Scientist: The target is a methyl-accepting transducer domain-containing protein from Marinobacter: MLAARGEKGRESLIRLSHEIQQVAEKIRSLENKSTDIRRVVDVITEIADQTNLLALNAAIEAARAGEHGRGFSVVADEVRSLAQRTQASTSEIREVIESLVGESQQTATVMQAGLQQVEDNRVLSEQVAQSLNDIGDAIDHITRMGEQIASAAAAREKGGAL

The starting design is a 94-residue minibinder: GSGAEEREREREIAEALARFDRKPQLARIRSLSPAEFDADLDARGARRLARLRAPGGDVSPDAERLFHRTFREIRRALKALHRELRRLERAQQR

Predicted structure:
């Protein structure tokens, strides 16, 4: 009964450790994907910045062209607006990524604490198993001493009858 | 109100771009044909996508789709700008 409960306890700790490792793997994957998205967002920001500058240059050229530049001016304003909206969108995406990374790091910290608790419980279970083995050895010793006492008593009866 | 603010903004833009009047950026773009401009944009996009992959890792499919969608929109807008710049050049030569 007691040995079977100890074995079930060890099996539960192993299963919990496996589950924690699986979560840690998913967290690592999430962090890798977040890094990829951040890199893409940085490149898109660069393109939007350069596009915005080009559109600003085009708007000035259109103004200098007078009536001939009116179509050019409309398109330049549209390109600038797109670049500015792209810049705002990339800023918002970056904020979401930073929040996601922060939450991921907090989850990793909780998982690490869980692994430490599993290790602590494993050590305690080993100590309990050692104590049970020591008790078993003591019982065996007492049993052997009882057999020796019975044997000596039986031999004394036969020798005393001599 | 808004009229004064718009004129001040226009002045600030003009002053900032005065430093760029001698920049070859618009002159280079103006000299490209539509086919040459398309090729230049595609080459620039390909180099930037290659830079994303350079650390020896793949970019996730979602991240790559975001890049392509966004670049397509900007590419379309830049092609329209290039067309109007060339129309302006021809009108000024007449």
């Amino acid at each position: 009964m007691l040995a079977a409960r100890g074995e079930k306890g060890r099996e539960s700790l192993i299963r919990l450790s496996h589950e924690i490792q699986q979560v840690a793997e998913k967290i690592r994957s999430l962090e890798n994907k977040s890094t990829d998205i951040r890199r893409v967002v940085d490149v898109i920001t660069e393109i939007a910045d350069q596009t915005n500058l080009l559109a600003l240059n085009a708007a000035i050229e259109a103004a200098r062209a007078g009536e001939h530049g009116r179509g050019f001016s409309v398109v330049a304003d549209e390109v600038r607006s797109l670049a500015q909206r792209t810049q705002a969108s990339t800023s918002e995406i970056r904020e979401v990524i930073e929040s996601l990374v922060g939450e991921s790091q907090q989850t990793a910290t909780v998982m690490q604490a869980g692994l430490q608790q599993v290790e602590d419980n494993r050590v305690l279970s080993e100590q309990v198993a050692q104590s049970l083995n020591d008790i078993g050895d003591a019982i065996d010793h007492i049993t052997r001493m009882g057999e020796q006492i019975a044997s000596a008593a039986a031999a004394r009866e036969k020798g005393g009858a001599l | 109100g808004s009229g004064a603010e718009e004129r001040e903004r226009e002045r600030e833009i003009a002053e900032a771009l005065a430093r760029f009047d001698r920049k070859p950026q618009l002159a280079r773009i103006r000299s490209l044909s539509p086919a040459e401009f398309d090729a230049d944009l595609d080459a620039r996009g390909a180099r930037r996508l290659a830079r994303l992959r350079a650390p020896g890792g793949d970019v996730s499919p979602d991240a790559e789709r975001l890049f392509h969608r966004t670049f397509r929109e900007i590419r379309r807008a830049l092609k329209a700008l290039h067309r109007e710049l060339r129309r302006l050049e021809r009108a000024q030569q007449r």

How does it sit?

Colleague: It lies along the target's helices. Binder helix 4 follows a largely hydrophobic strip, from target I37, V40 and I44 to F72 and V75. Helix 3 covers target V43 and I47, helix 2 meets L54, N57 and E61, and helix 1 touches L56 and I60. All structures and outcomes here are a model's predictions, not laboratory measurements.

Scientist: What does the first trial, L52F in binder helix 3, do?

Colleague: It is predicted to be very harmful. L52 rests against target R39, V40 and V43, and with phenylalanine the binder has no reliable placement. The ring may be too bulky there.

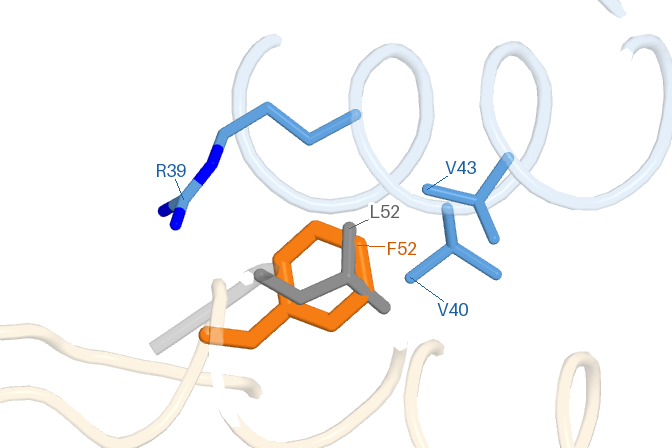
L52F beside target R39, V40 and V43, with the old side chain gray, the new one orange and target residues blue. Dashes in these pictures mark polar contacts in a single prediction; some don't hold up in repeat predictions, and the text doesn't count them.

Scientist: What about R9E in helix 1, with A63F and L81W in helix 4?

Colleague: Together they are predicted to be very harmful, leaving the pose uncertain. Binder R9 sits near the like-charged target R80, A63 nestles against target D36, I37 and V40, and L81 meets a patch including F72 and V75. Crowding by the rings could outweigh any relief of repulsion, but no mutation is isolated.

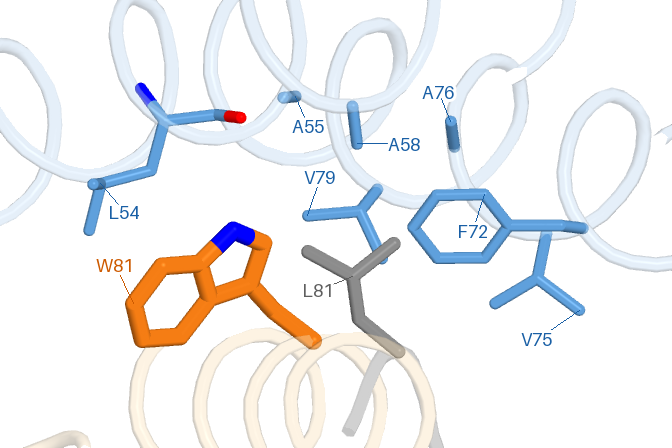
L81W among target L54, A58, F72, V75 and A76.

Scientist: And R48D in helix 3, with L66I and F67N in helix 4?

Colleague: This trial is predicted to be strongly harmful. Binder R48 lies on target V43 and I47 and hydrogen-bonds to Q50, while binder L66 and F67 cover target I44 and V43. No dependable pose remains, perhaps because short polar side chains cover this greasy surface poorly.

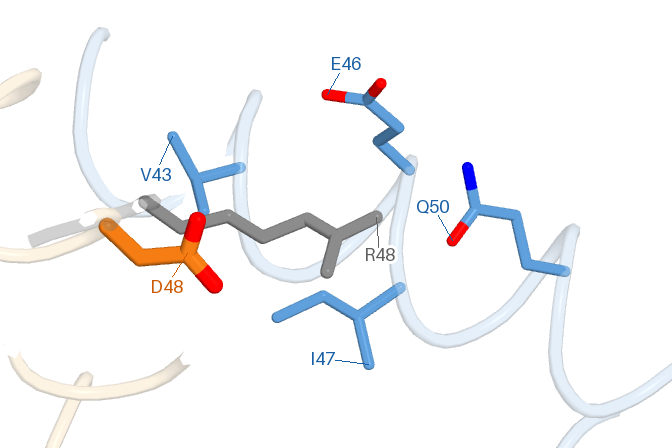
R48D with target V43, E46, I47 and Q50.

Scientist: How about R51Y in helix 3, plus L78Q and A80F in helix 4?

Colleague: The set is predicted to be very harmful, with no clear docking. Tyrosine cannot keep R51's salt bridge to target E46. Binder L78 and A80 only graze the target, near L54 and V75 respectively, so their contacts explain little.

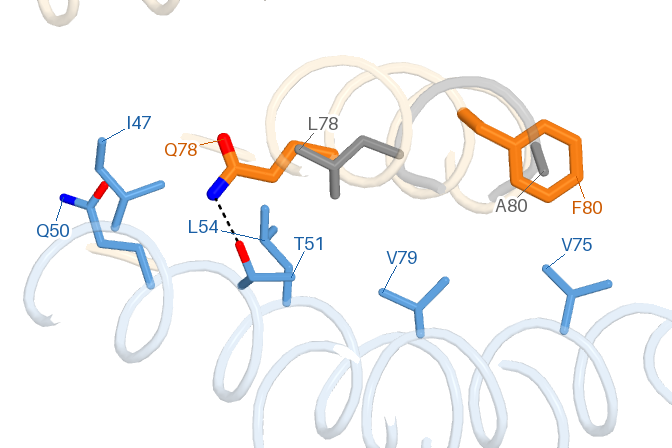
L78Q and A80F near target T51, L54, V75 and V79.

Scientist: What happens with F20Y, R30H and A77V, in helices 1, 2 and 4?

Colleague: They are predicted to be severely harmful, and the placement becomes doubtful. Histidine probably gives up R30's salt bridge to target E61. Binder F20 brushes target L53 and N57, and A77 brushes V79 and L82, so added bulk could also matter.

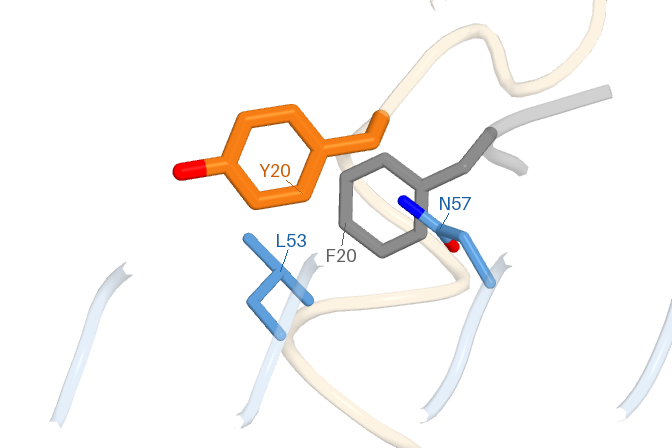
F20Y laid onto the earlier design's pose, beside target L53 and N57.

Scientist: And E84H alone, in helix 4?

Colleague: That is predicted to be very harmful. E84 lies against target G71, F72 and V75, whereas histidine yields no convincing complex.

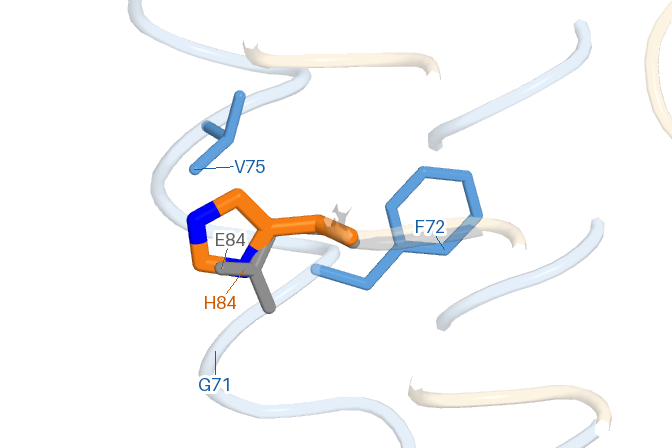
E84H with target G71, F72 and V75.

Scientist: How does E84L compare?

Colleague: It too is predicted to be very harmful, with no settled pose despite the nonpolar neighbors. Glutamate's charge or flexibility may matter, but the contacts don't show why.

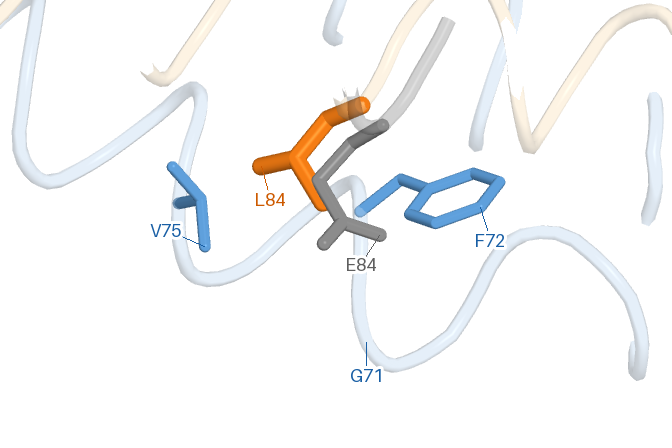
E84L with target G71, F72 and V75.

Scientist: What does R48Y do to the starting design?

Colleague: It is predicted to be helpful, and this becomes the working design. Tyrosine keeps the contacts with target V43 and I47 and the hydrogen bond to Q50. Its ring plausibly suits those hydrophobic residues better than a charged chain. Elsewhere, binder R9 leaves target R80, and binder I13 leaves L56 and I60.

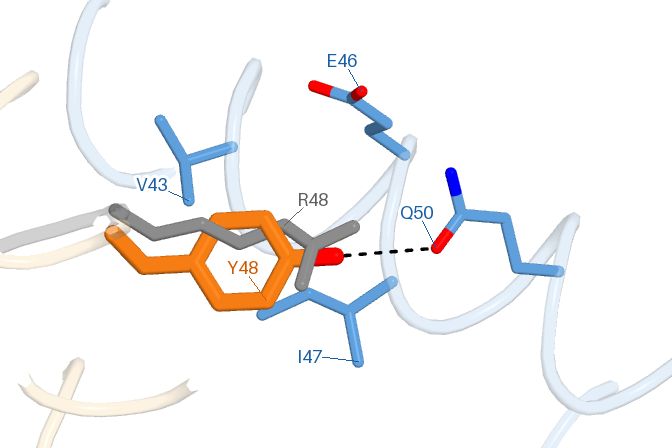
R48Y against target V43, E46, I47 and Q50.

Scientist: On that background, what about E10V, L26Y and L88A, in helices 1, 2 and 4?

Colleague: The combination is predicted to be very harmful, without a trustworthy pose. Binder E10 has no consistent partner, but L26 touches target L54 and N57, and L88 touches A65, H68 and F72. Crowding at 26 and lost packing at 88 are both possible.

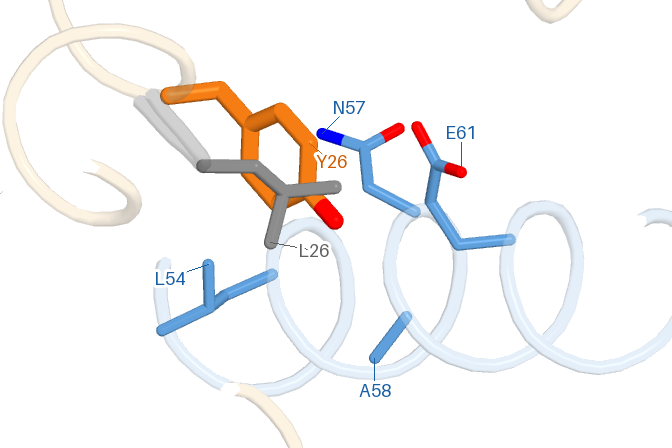
L26Y beside target L54, N57, A58 and E61.

Scientist: And E73D in helix 4?

Colleague: It is predicted to be harmful. Both residues merely skim target L82, so contacts don't explain it. Aspartate's lower helix propensity might.

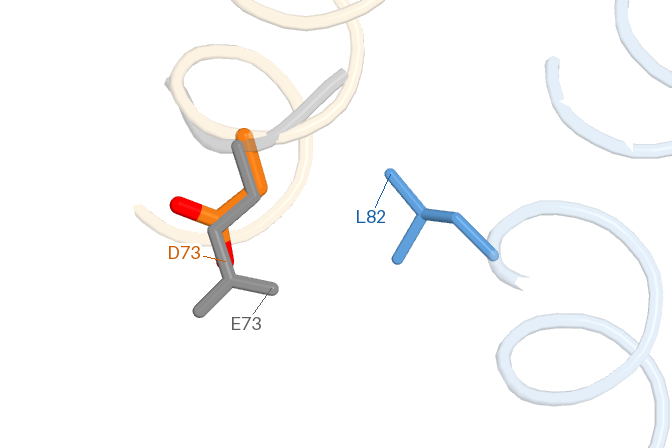
E73D near target L82.

Scientist: What comes of Y48G?

Colleague: Glycine is predicted to be very harmful, leaving the binder without a clear position. It has no side chain to cover target V43 and I47 or reach Q50, and it may loosen helix 3.

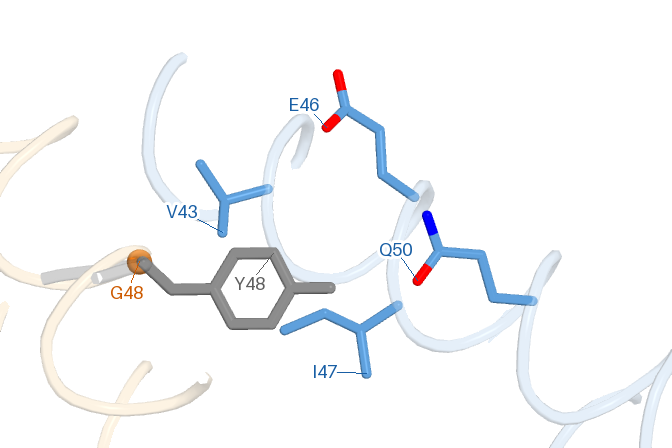
Y48G with target V43, E46, I47 and Q50.

Scientist: And F67R in helix 4?

Colleague: This mutation is predicted to be strongly harmful. F67 leans on target V43, and arginine gives no reliable arrangement, probably because it brings charge into a hydrophobic stretch.

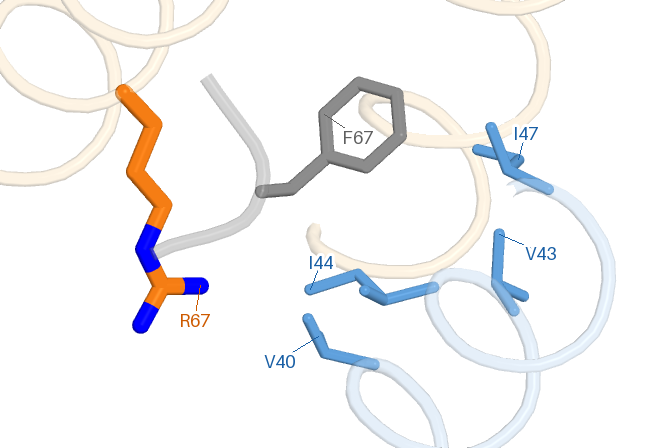
F67R laid onto the earlier design's pose, near target V40, V43, I44 and I47.

Scientist: What about K23Y, in the loop after helix 1?

Colleague: It is predicted to be helpful and joins Y48 in the working design. Lysine has no lasting contact, while tyrosine lies against target N57 and E61 and hydrogen-bonds to E61, perhaps anchoring the loop. Binder R9 and I13 also gain target H68, and A16 gains A65. Meanwhile binder L81 loses target L54, and L88 loses A65 and F72.

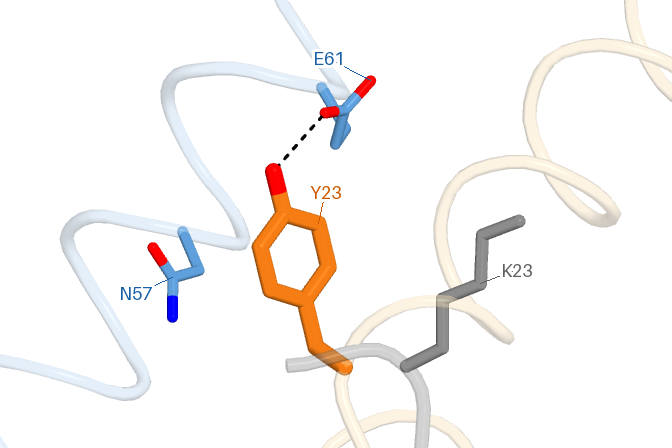
K23Y beside target N57 and E61.

Scientist: How do E12R in helix 1 and A80R and L81M in helix 4 fare together?

Colleague: They are predicted to be harmful. Binder E12 touches and hydrogen-bonds to target H68, whereas arginine only grazes R64 and G66. Binder R80 gains a salt bridge to target E78, and M81 adds L54 and V79, apparently without making up the loss.

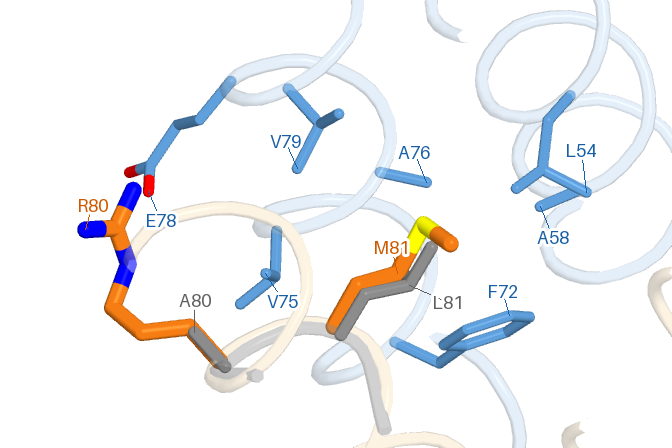
L81M and A80R with target L54, F72, V75, E78 and V79.

Scientist: And A80R by itself?

Colleague: It is predicted to be harmless, leaving things about level, and is not kept here. A faint touch on target V75 gives way to the E78 salt bridge, which may be worth little if exposed to water.

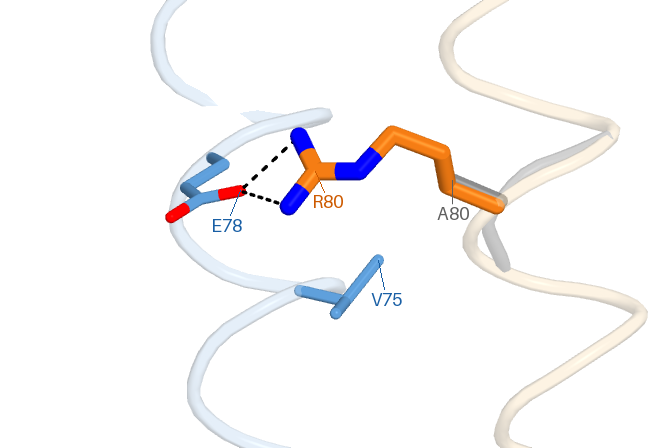
A80R near target V75 and E78.

Scientist: And L81M by itself?

Colleague: That is also predicted to be harmless, with no real gain, so leucine stays. Flexible methionine retains target F72, V75 and A76 and adds L54 and V79. These two trials point to E12R as the earlier problem, though it is not tested alone.

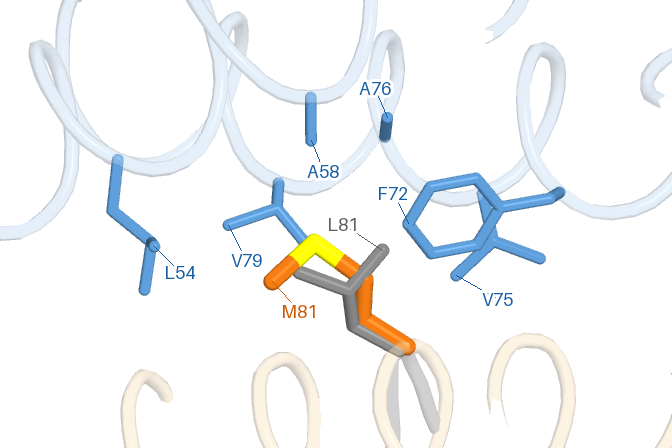
L81M among target L54, F72, V75, A76 and V79.

Scientist: What about I29M in helix 2 and R44Q in helix 3, together with A80R?

Colleague: The trio is predicted to be helpful, and all three enter the working design. M29 contacts target L54 as isoleucine does, Q44 drops a marginal contact with target Q50, and binder R80 pairs with E78. Binder Q25 also gains target L54. Better packing around L54 could contribute, but no single mutation can take the credit.

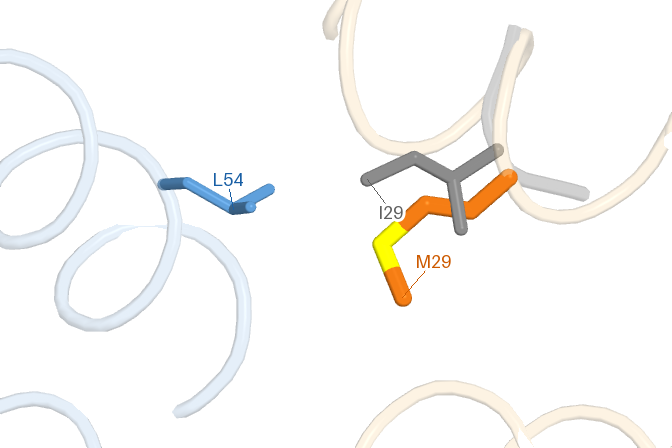
I29M against target L54.

Scientist: What does L81M do in this working design?

Colleague: It is predicted to be harmless, changing little, and is not carried forward. Methionine keeps target F72 and V75 and trades A76 for V79, while binder M29 loses target L54. The packing seems merely redistributed.

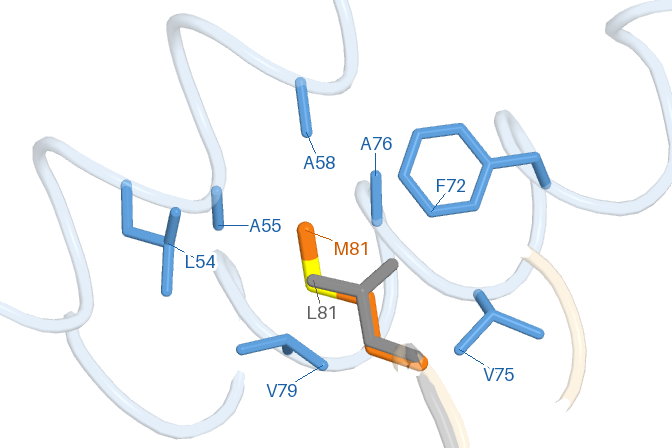
L81M with target L54, F72, V75, A76 and V79.

Scientist: Which design is best overall?

Colleague: The one carrying K23Y, I29M, R44Q, R48Y and A80R. It is predicted to be far better than the start, with a confidently modelled interface: GSGAEEREREREIAEALARFDRYPQLARMRSLSPAEFDADLDAQGARYLARLRAPGGDVSPDAERLFHRTFREIRRALKRLHRELRRLERAQQR

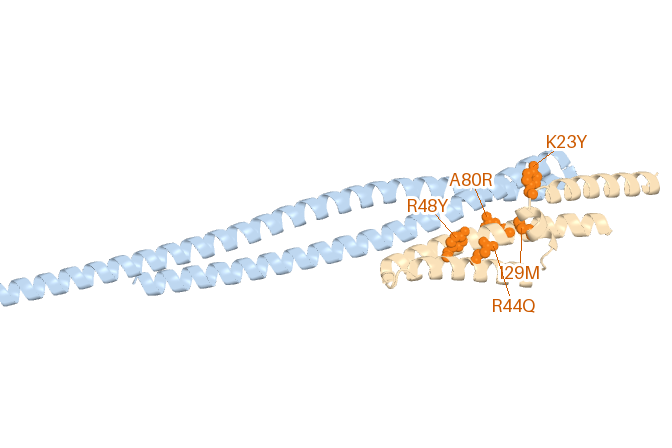
The whole final complex, with the target pale blue, the binder pale orange and side chains that differ from the start as orange spheres.

Scientist: So what does this target want from a binder?

Colleague: The predictions favor closely fitted hydrophobic cover for target V40, V43, I44 and I47, supplied by binder L52, A63, L66, F67 and I74. At binder 48 and 23 they favor tyrosine, which both packs and hydrogen-bonds, reaching target Q50 and E61 respectively. Binder L26 and M29 cover target L54, and either leucine or methionine at 81 suits target F72 and V75.

Around that core, they favor keeping binder E12 against target H68, binder R51 against target E46, and the glutamates at 73 and 84, though the evidence for 12 and 51 comes from combined mutations. They argue against phenylalanine at 52, arginine at 67, glycine at 48, aspartate at 73, and histidine or leucine at 84. An extra salt bridge or a longer reach does not by itself improve predicted binding.